# A minibinder against an Immunity protein 63 domain-containing protein

The target was a bacterial Immunity protein 63 domain-containing protein.

Target sequence: MARKIDAPIEFLPAIGRSPYDAEPHVEIRNGELFYVVVERGKEIRRDKAVDLDDLLYLIFKTITFDMACRYLIRLGTDSTDQRSIIFSKQEELLGILNEEWKLLVQVEHAEV

Starting binder: MTFREVRRQFYRKLKTSDNPVLRRVIARVFLQLIRRYGEEFLEEIEEEEDDEEYADFMRLVKKYAQ

The two are predicted to dock like this:
Amino acid sequence: MARKIDAPIEFLPAIGRSPYDAEPHVEIRNGELFYVVVERGKEIRRDKAVDLDDLLYLIFKTITFDMACRYLIRLGTDSTDQRSIIFSKQEELLGILNEEWKLLVQVEHAEV
Amino acid sequence: MTFREVRRQFYRKLKTSDNPVLRRVIARVFLQLIRRYGEEFLEEIEEEEDDEEYADFMRLVKKYAQ
């Protein structure tokens, strides 16, 4: 039985909105793929993706991080475990989509 | 990577994925690229010799982006 992640529709790339700098988006520049994160009208991150699989990983890292943050808020805890809770939930969510993505993000989390 | 290479990677991934969330994201990202790069994107795609493949791809994109 295949598992599914229930990503809220508002976290998915929007259709029918301005395509420029209003939201996280994808760019192709000089033959390279980029995932661009924009907050409050300002570019805060630009990640190069080597291919579509890498691009999807970058996109879903953002989506699952936001979902993990919302999960923490729903729990209502203000403990010192907040980062651990977010990281663990994000890892779980990515693993539902792709076990390799779970392993990749676990490595990144261990480096923090 | 050219727009044609990007389209072919998206098409391959869209056809082989059975995860509805993944398919929706792939489709929506491609539509975002069309909106951002419009004329350049269309010119490269129109050079494509396999009209059937392109038509099938766009059918899937429209279907899954909803």

All structures and binding outcomes here were computed from modelled interfaces, and none was measured.

## Contacts along both binder helices

The first variant changed tyrosine 37 to histidine in binder helix 2. The tyrosine lay against target Glu27 and Ile28 and hydrogen-bonded to the Ile28 backbone. Honestly, the mutant looked like a wash in the prediction, and the starting design remained the running best. His37 kept the same contacts, suggesting that a smaller polar ring could do the same job.

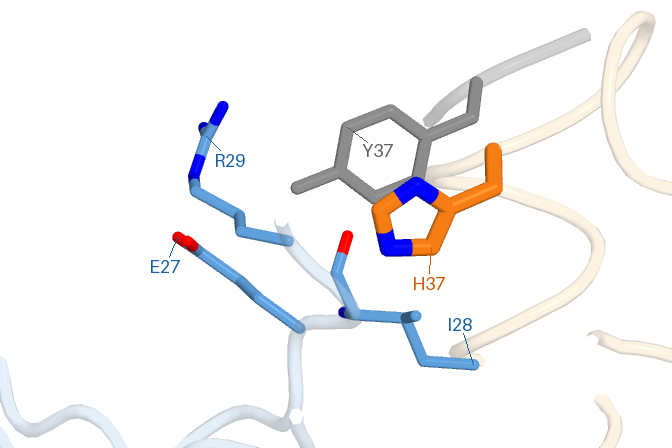
Tyrosine 37 (gray) to histidine (orange), with target Glu27, Ile28 and Arg29 (blue). Dashes in these pictures mark polar contacts in a single prediction; only those that persist from model to model count as bonds in the text.

Lysine 13 to isoleucine replaced a helix 1 residue that rested on target Leu52 and Leu56 and formed a salt bridge with Asp53. With isoleucine in place, predicted engagement was worse than for the running best. Ile13 only grazed Leu52, and binder Gln9 lost its hydrogen bond to that residue's backbone. The branched side chain probably lacked both the reach and the charge this site favored.

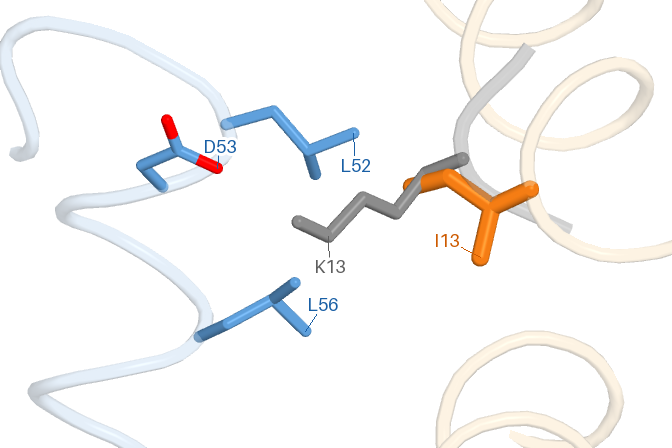
Lysine 13 to isoleucine, with target Leu52, Asp53 and Leu56.

Valine 29 to tryptophan enlarged a helix 2 residue that sat against target Val26. Predicted binding went sharply downward. The binder could not be placed reliably, leaving no new contacts to read, but an indole may simply have been too large for the space.

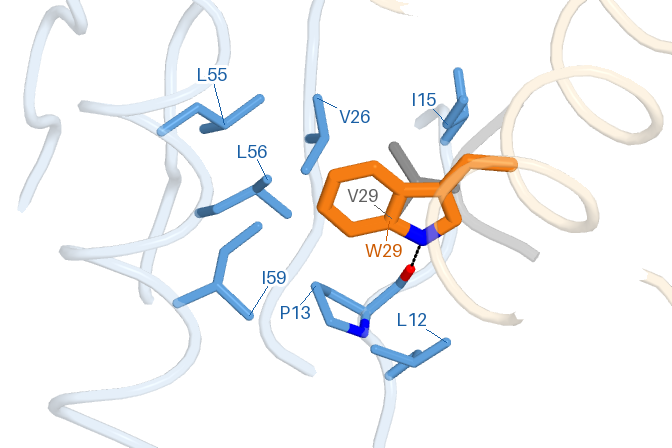
Valine 29 to tryptophan, with target residues including Leu12, Val26, Leu55 and Ile59.

The next variant combined lysine 13 to valine with valine 29 to tyrosine, replacing the partners of target Asp53 and Val26, respectively. The pair seemed to hurt modelled binding badly, and no dependable pose emerged. Lost charge and added bulk were both plausible causes, though their shares could not be separated.

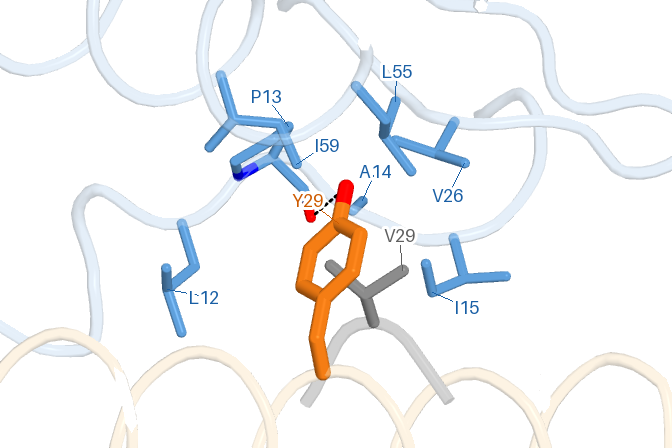
Valine 29 to tyrosine, with target residues including Leu12, Ile15, Val26 and Ile59.

## Helix 2 beside the target's loop and strand

Arginine 28 to histidine came with arginine 35 to glutamate. Binder Arg28 touched target Pro13 and hydrogen-bonded to its backbone, while Arg35 leaned on target Pro19. The double mutant looked about even with the running best in the prediction and was not kept. His28 settled against target Leu12, and Glu35 found no lasting partner, so neither arginine appeared essential.

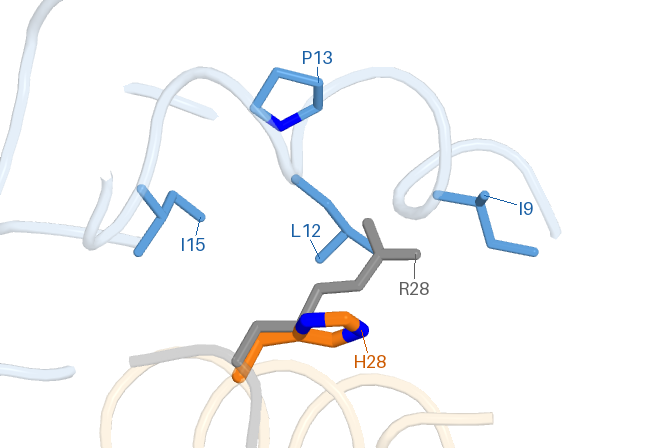
Arginine 28 to histidine, with target Ile9, Leu12, Pro13 and Ile15.

Binder leucine 33 to histidine altered a side chain nestled against Val26 and Ile28 on the target strand. With histidine there, the modelled target was engaged less well. The binder shifted, His33 met target Glu27 and Ile28, and binder Tyr37 traded its hold on Ile28 for a hydrogen bond to Glu27. A polar ring probably fitted this greasy patch poorly.

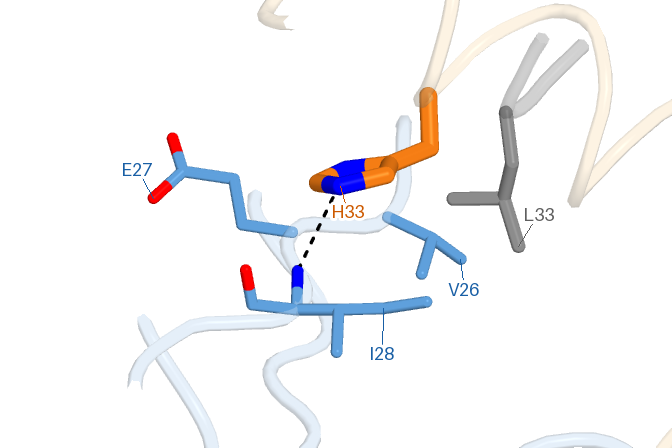
Leucine 33 to histidine, with target Val26, Glu27 and Ile28.

Glutamine 9 to isoleucine, in helix 1, was paired with tyrosine 37 to phenylalanine. Each original residue combined packing with a hydrogen bond to the target backbone, Gln9 at Leu52 and Tyr37 at Ile28. The predicted direction was steeply downward, with no trustworthy placement of the binder. Neither new side chain could supply those hydrogen bonds, a possible explanation that did not single out either mutation.

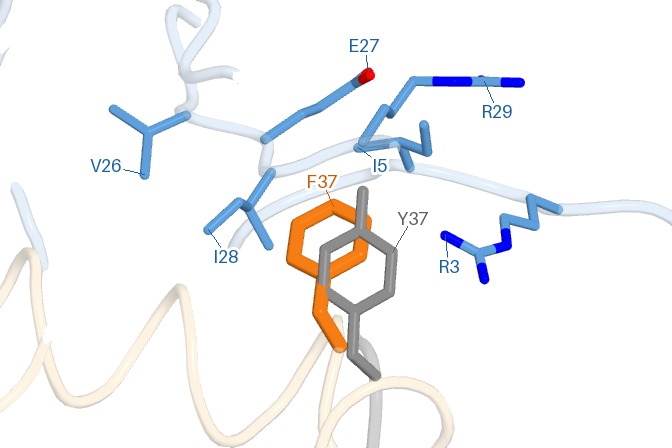
Tyrosine 37 to phenylalanine, with target residues including Val26, Glu27 and Ile28.

Arginine 36 to histidine changed a residue that lay across target His25 and Glu27, hydrogen-bonding to the former and forming a salt bridge with the latter. The mutation seemed neutral for predicted binding and was set aside. His36 only brushed Glu27, but binder Gln32 gained packing against target Gly16 and Val26, and binder Arg35 bonded to the Gly16 backbone. Either these compensated, or the salt bridge had been worth little.

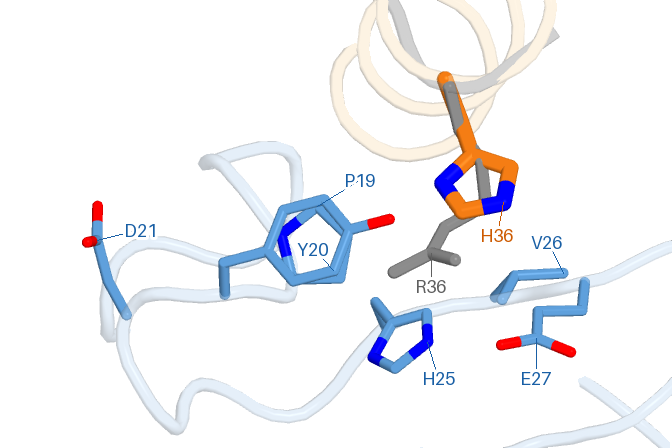
Arginine 36 to histidine, with target residues including His25, Val26 and Glu27.

Glutamine 32 to arginine lengthened a side chain that touched target His25 and hydrogen-bonded to the Val26 backbone. Frankly, the prediction looked like a draw, and the running best stood. Arg32 bonded to the backbone of target Pro24 instead, while binder Leu22 lost touch with target Leu56. One backbone anchor may have substituted for another.

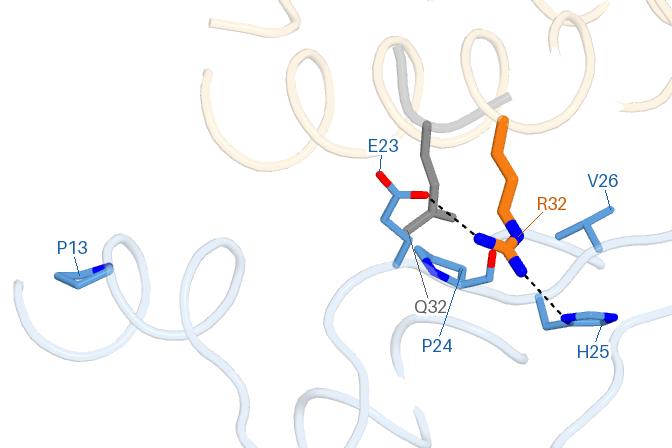
Glutamine 32 to arginine, with target residues including Pro24, His25 and Val26.

## The two ends of the helix 2 contact face

Proline 20 to glutamine and valine 25 to leucine came together, early in helix 2. Pro20 had no persistent target contact, and Val25 rested on target Phe60. With both in place, predicted engagement was far worse. Gln20 skimmed target Arg3 and Lys4, while Leu25 reached target Leu12, Leu56, Ile59 and Phe60. That broader packing did not explain the loss, and neither mutation was tested alone.

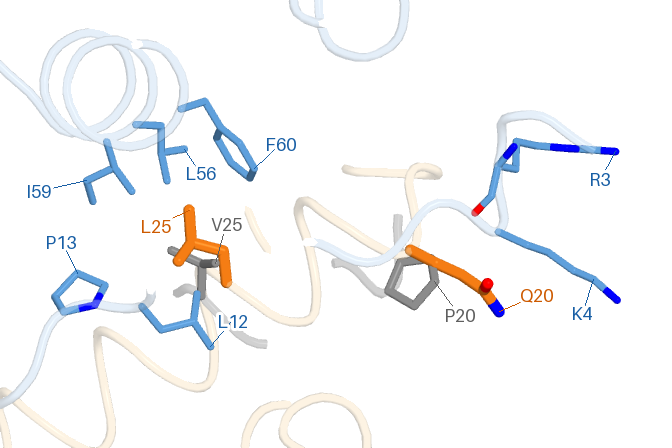
Valine 25 to leucine and proline 20 to glutamine, with target residues including Arg3, Lys4, Leu56 and Phe60.

Arginine 36 to glutamine returned to the residue spanning target His25 and Glu27. Predicted binding moved upward, and this variant became the running best. Gln36 made only glancing contact with target His25 and Val26, while binder Val6 gained packing against target Leu33. The sparse local contacts did not account for the gain. Perhaps a smaller, flexible amide let the binder settle in a way that arginine and histidine had not.

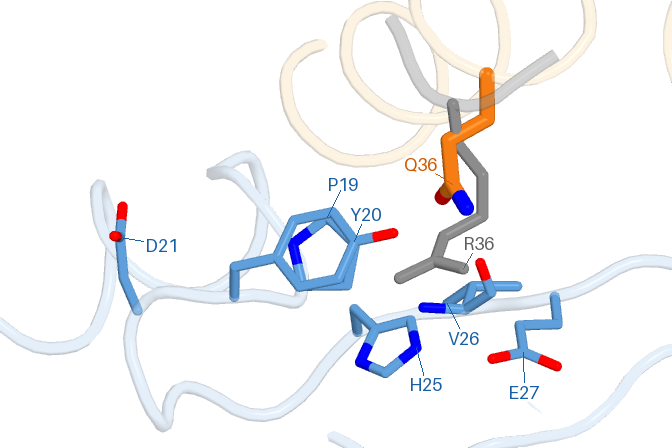
Arginine 36 to glutamine, with target residues including Pro19, His25, Val26 and Glu27.

On the Gln36 background, phenylalanine 3 to leucine was combined with glutamine 32 to lysine. Phe3, in helix 1, touched target Ile28, and Gln32 bonded to the target's Val26 backbone. The combination seemed to hurt predicted binding severely. Leu3 still reached Ile28, but Lys32 had no stable partner, and binder Val6 came off target Leu33. The missing hydrogen bond was a reasonable suspect, although the smaller residue at position 3 could have contributed.

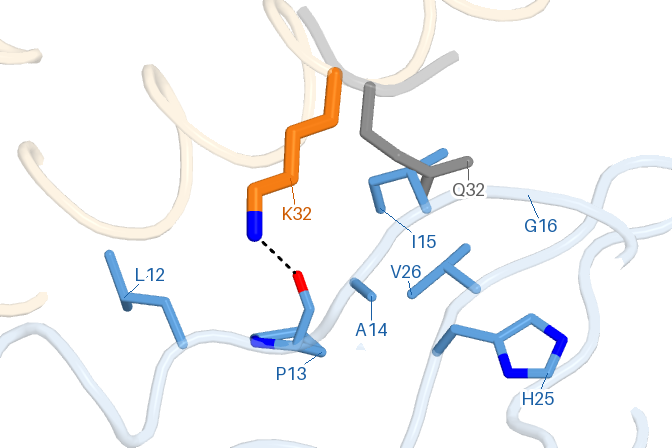
Glutamine 32 to lysine, with target residues including Ile15, His25 and Val26.

Glutamine 32 to glutamate, alone, swapped the amide bonded to the target's Val26 backbone for a carboxylate. Honestly, the modelled mutant looked like a long step backward. The pose moved, Glu32 scarcely reached target Arg17, and binder Val6 again lost target Leu33. Glutamate matches glutamine in size but is negatively charged and cannot donate a hydrogen bond. Position 32 probably needed a donor that actually reached the target backbone, as glutamine and arginine did and lysine did not.

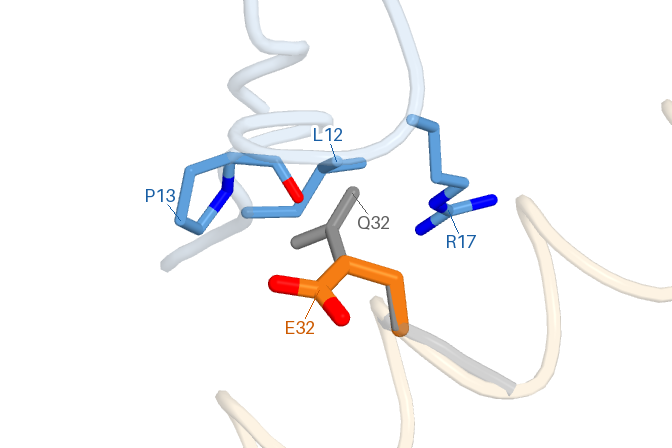
Glutamine 32 to glutamate, with the old binder laid onto the new pose beside target Leu12, Pro13 and Arg17.

## The surfaces around target Phe60 and Ile28

Phenylalanine 3 to tyrosine was paired with leucine 22 to methionine. Phe3 lay on target Ile28, and Leu22, early in helix 2, on target Leu56 and Phe60. With these in place, predicted engagement was better, and both were carried forward alongside Gln36. Tyr3 stayed on Ile28, while Met22 gave up Leu56, kept Phe60 and reached target Leu97 and Trp101. Methionine's longer, flexible chain may have suited that hydrophobic surface, but the gain belonged to the pair.

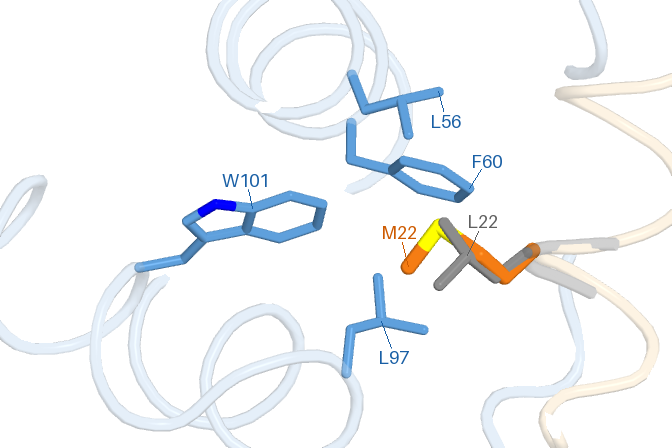
Leucine 22 to methionine, with target Leu56, Phe60, Leu97 and Trp101.

Phenylalanine 10 to methionine came with tyrosine 37 to asparagine. Phe10, in helix 1, contacted target Leu52, while Tyr37 covered target Glu27 and Ile28 and bonded to the latter's backbone. The computed direction for binding was downward. Met10 retained Leu52, but Asn37 lost the ring's packing and bonded to the target's Val26 backbone instead. Binder Met1 also moved from target Leu33 to Asp51. Losing the ring may have mattered, though its effect was not isolated.

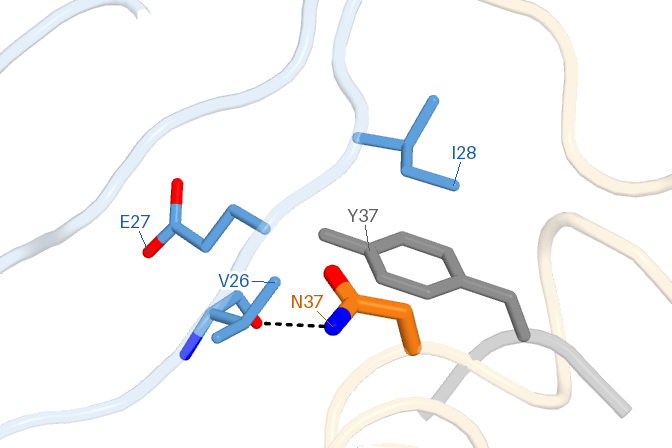
Tyrosine 37 to asparagine, with target Val26, Glu27 and Ile28.

Tyrosine 37 to phenylalanine, now alone, removed just the hydroxyl from the side chain holding target Glu27 and Ile28. It seemed to hurt predicted binding greatly. Phe37 still touched Ile28 but lost Glu27 and the backbone hydrogen bond. Since histidine had kept both and been tolerated in the starting design, this site apparently favored a ring that could also hydrogen-bond.

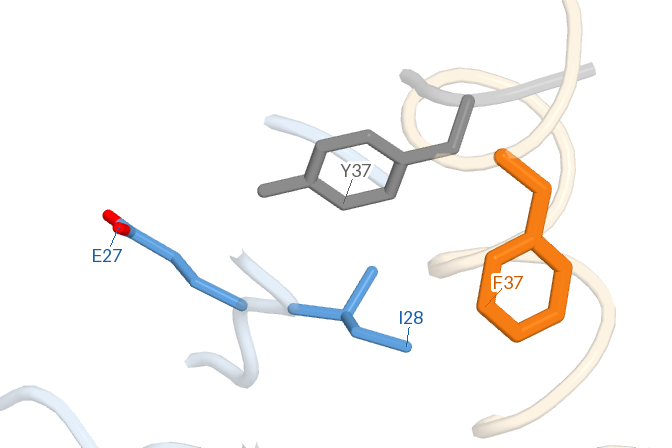
Tyrosine 37 to phenylalanine, with target Glu27 and Ile28.

## The whole interface

The best design overall carried phenylalanine 3 to tyrosine, leucine 22 to methionine and arginine 36 to glutamine. It was predicted to bind better than the start, with a confidently modelled interface.

Final binder: MTYREVRRQFYRKLKTSDNPVMRRVIARVFLQLIRQYGEEFLEEIEEEEDDEEYADFMRLVKKYAQ

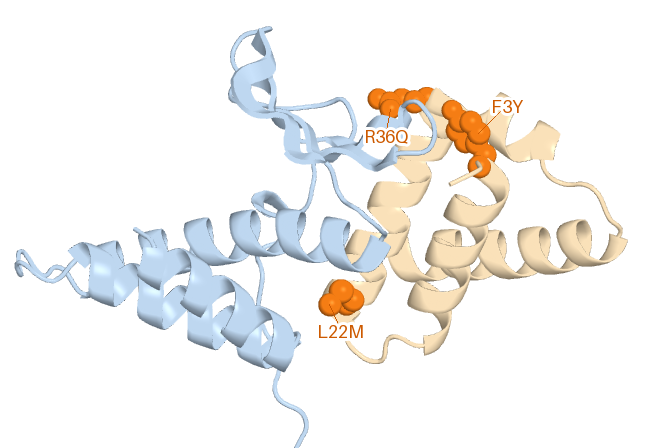
The final complex, with the target pale blue, the binder pale orange and the side chains that differ from the start as orange spheres.

The predictions favored a binder that combined close hydrophobic packing with hydrogen bonds to the target backbone. Along the target's His25 to Ile28 strand, that meant a compact valine at binder position 29, a well-placed donor such as glutamine at 32, a nonpolar leucine at 33 and a hydrogen-bonding ring at 37. Glutamine was preferred at 36, even at the cost of a salt bridge. Against the target's helices, the predictions favored lysine at 13, long enough to cover the leucines and charged to meet target Asp53, with binder Gln9 and Phe10 remaining on target Leu52. Methionine at 22 and tyrosine at 3 were favored together.

The predictions argued against bulky aromatics at 29, short branched residues at 13, glutamate at 32, histidine at 33 and phenylalanine at 37. Lysine at 32, asparagine at 37 and leucine at 25 were also suspect, although each appeared only alongside another mutation.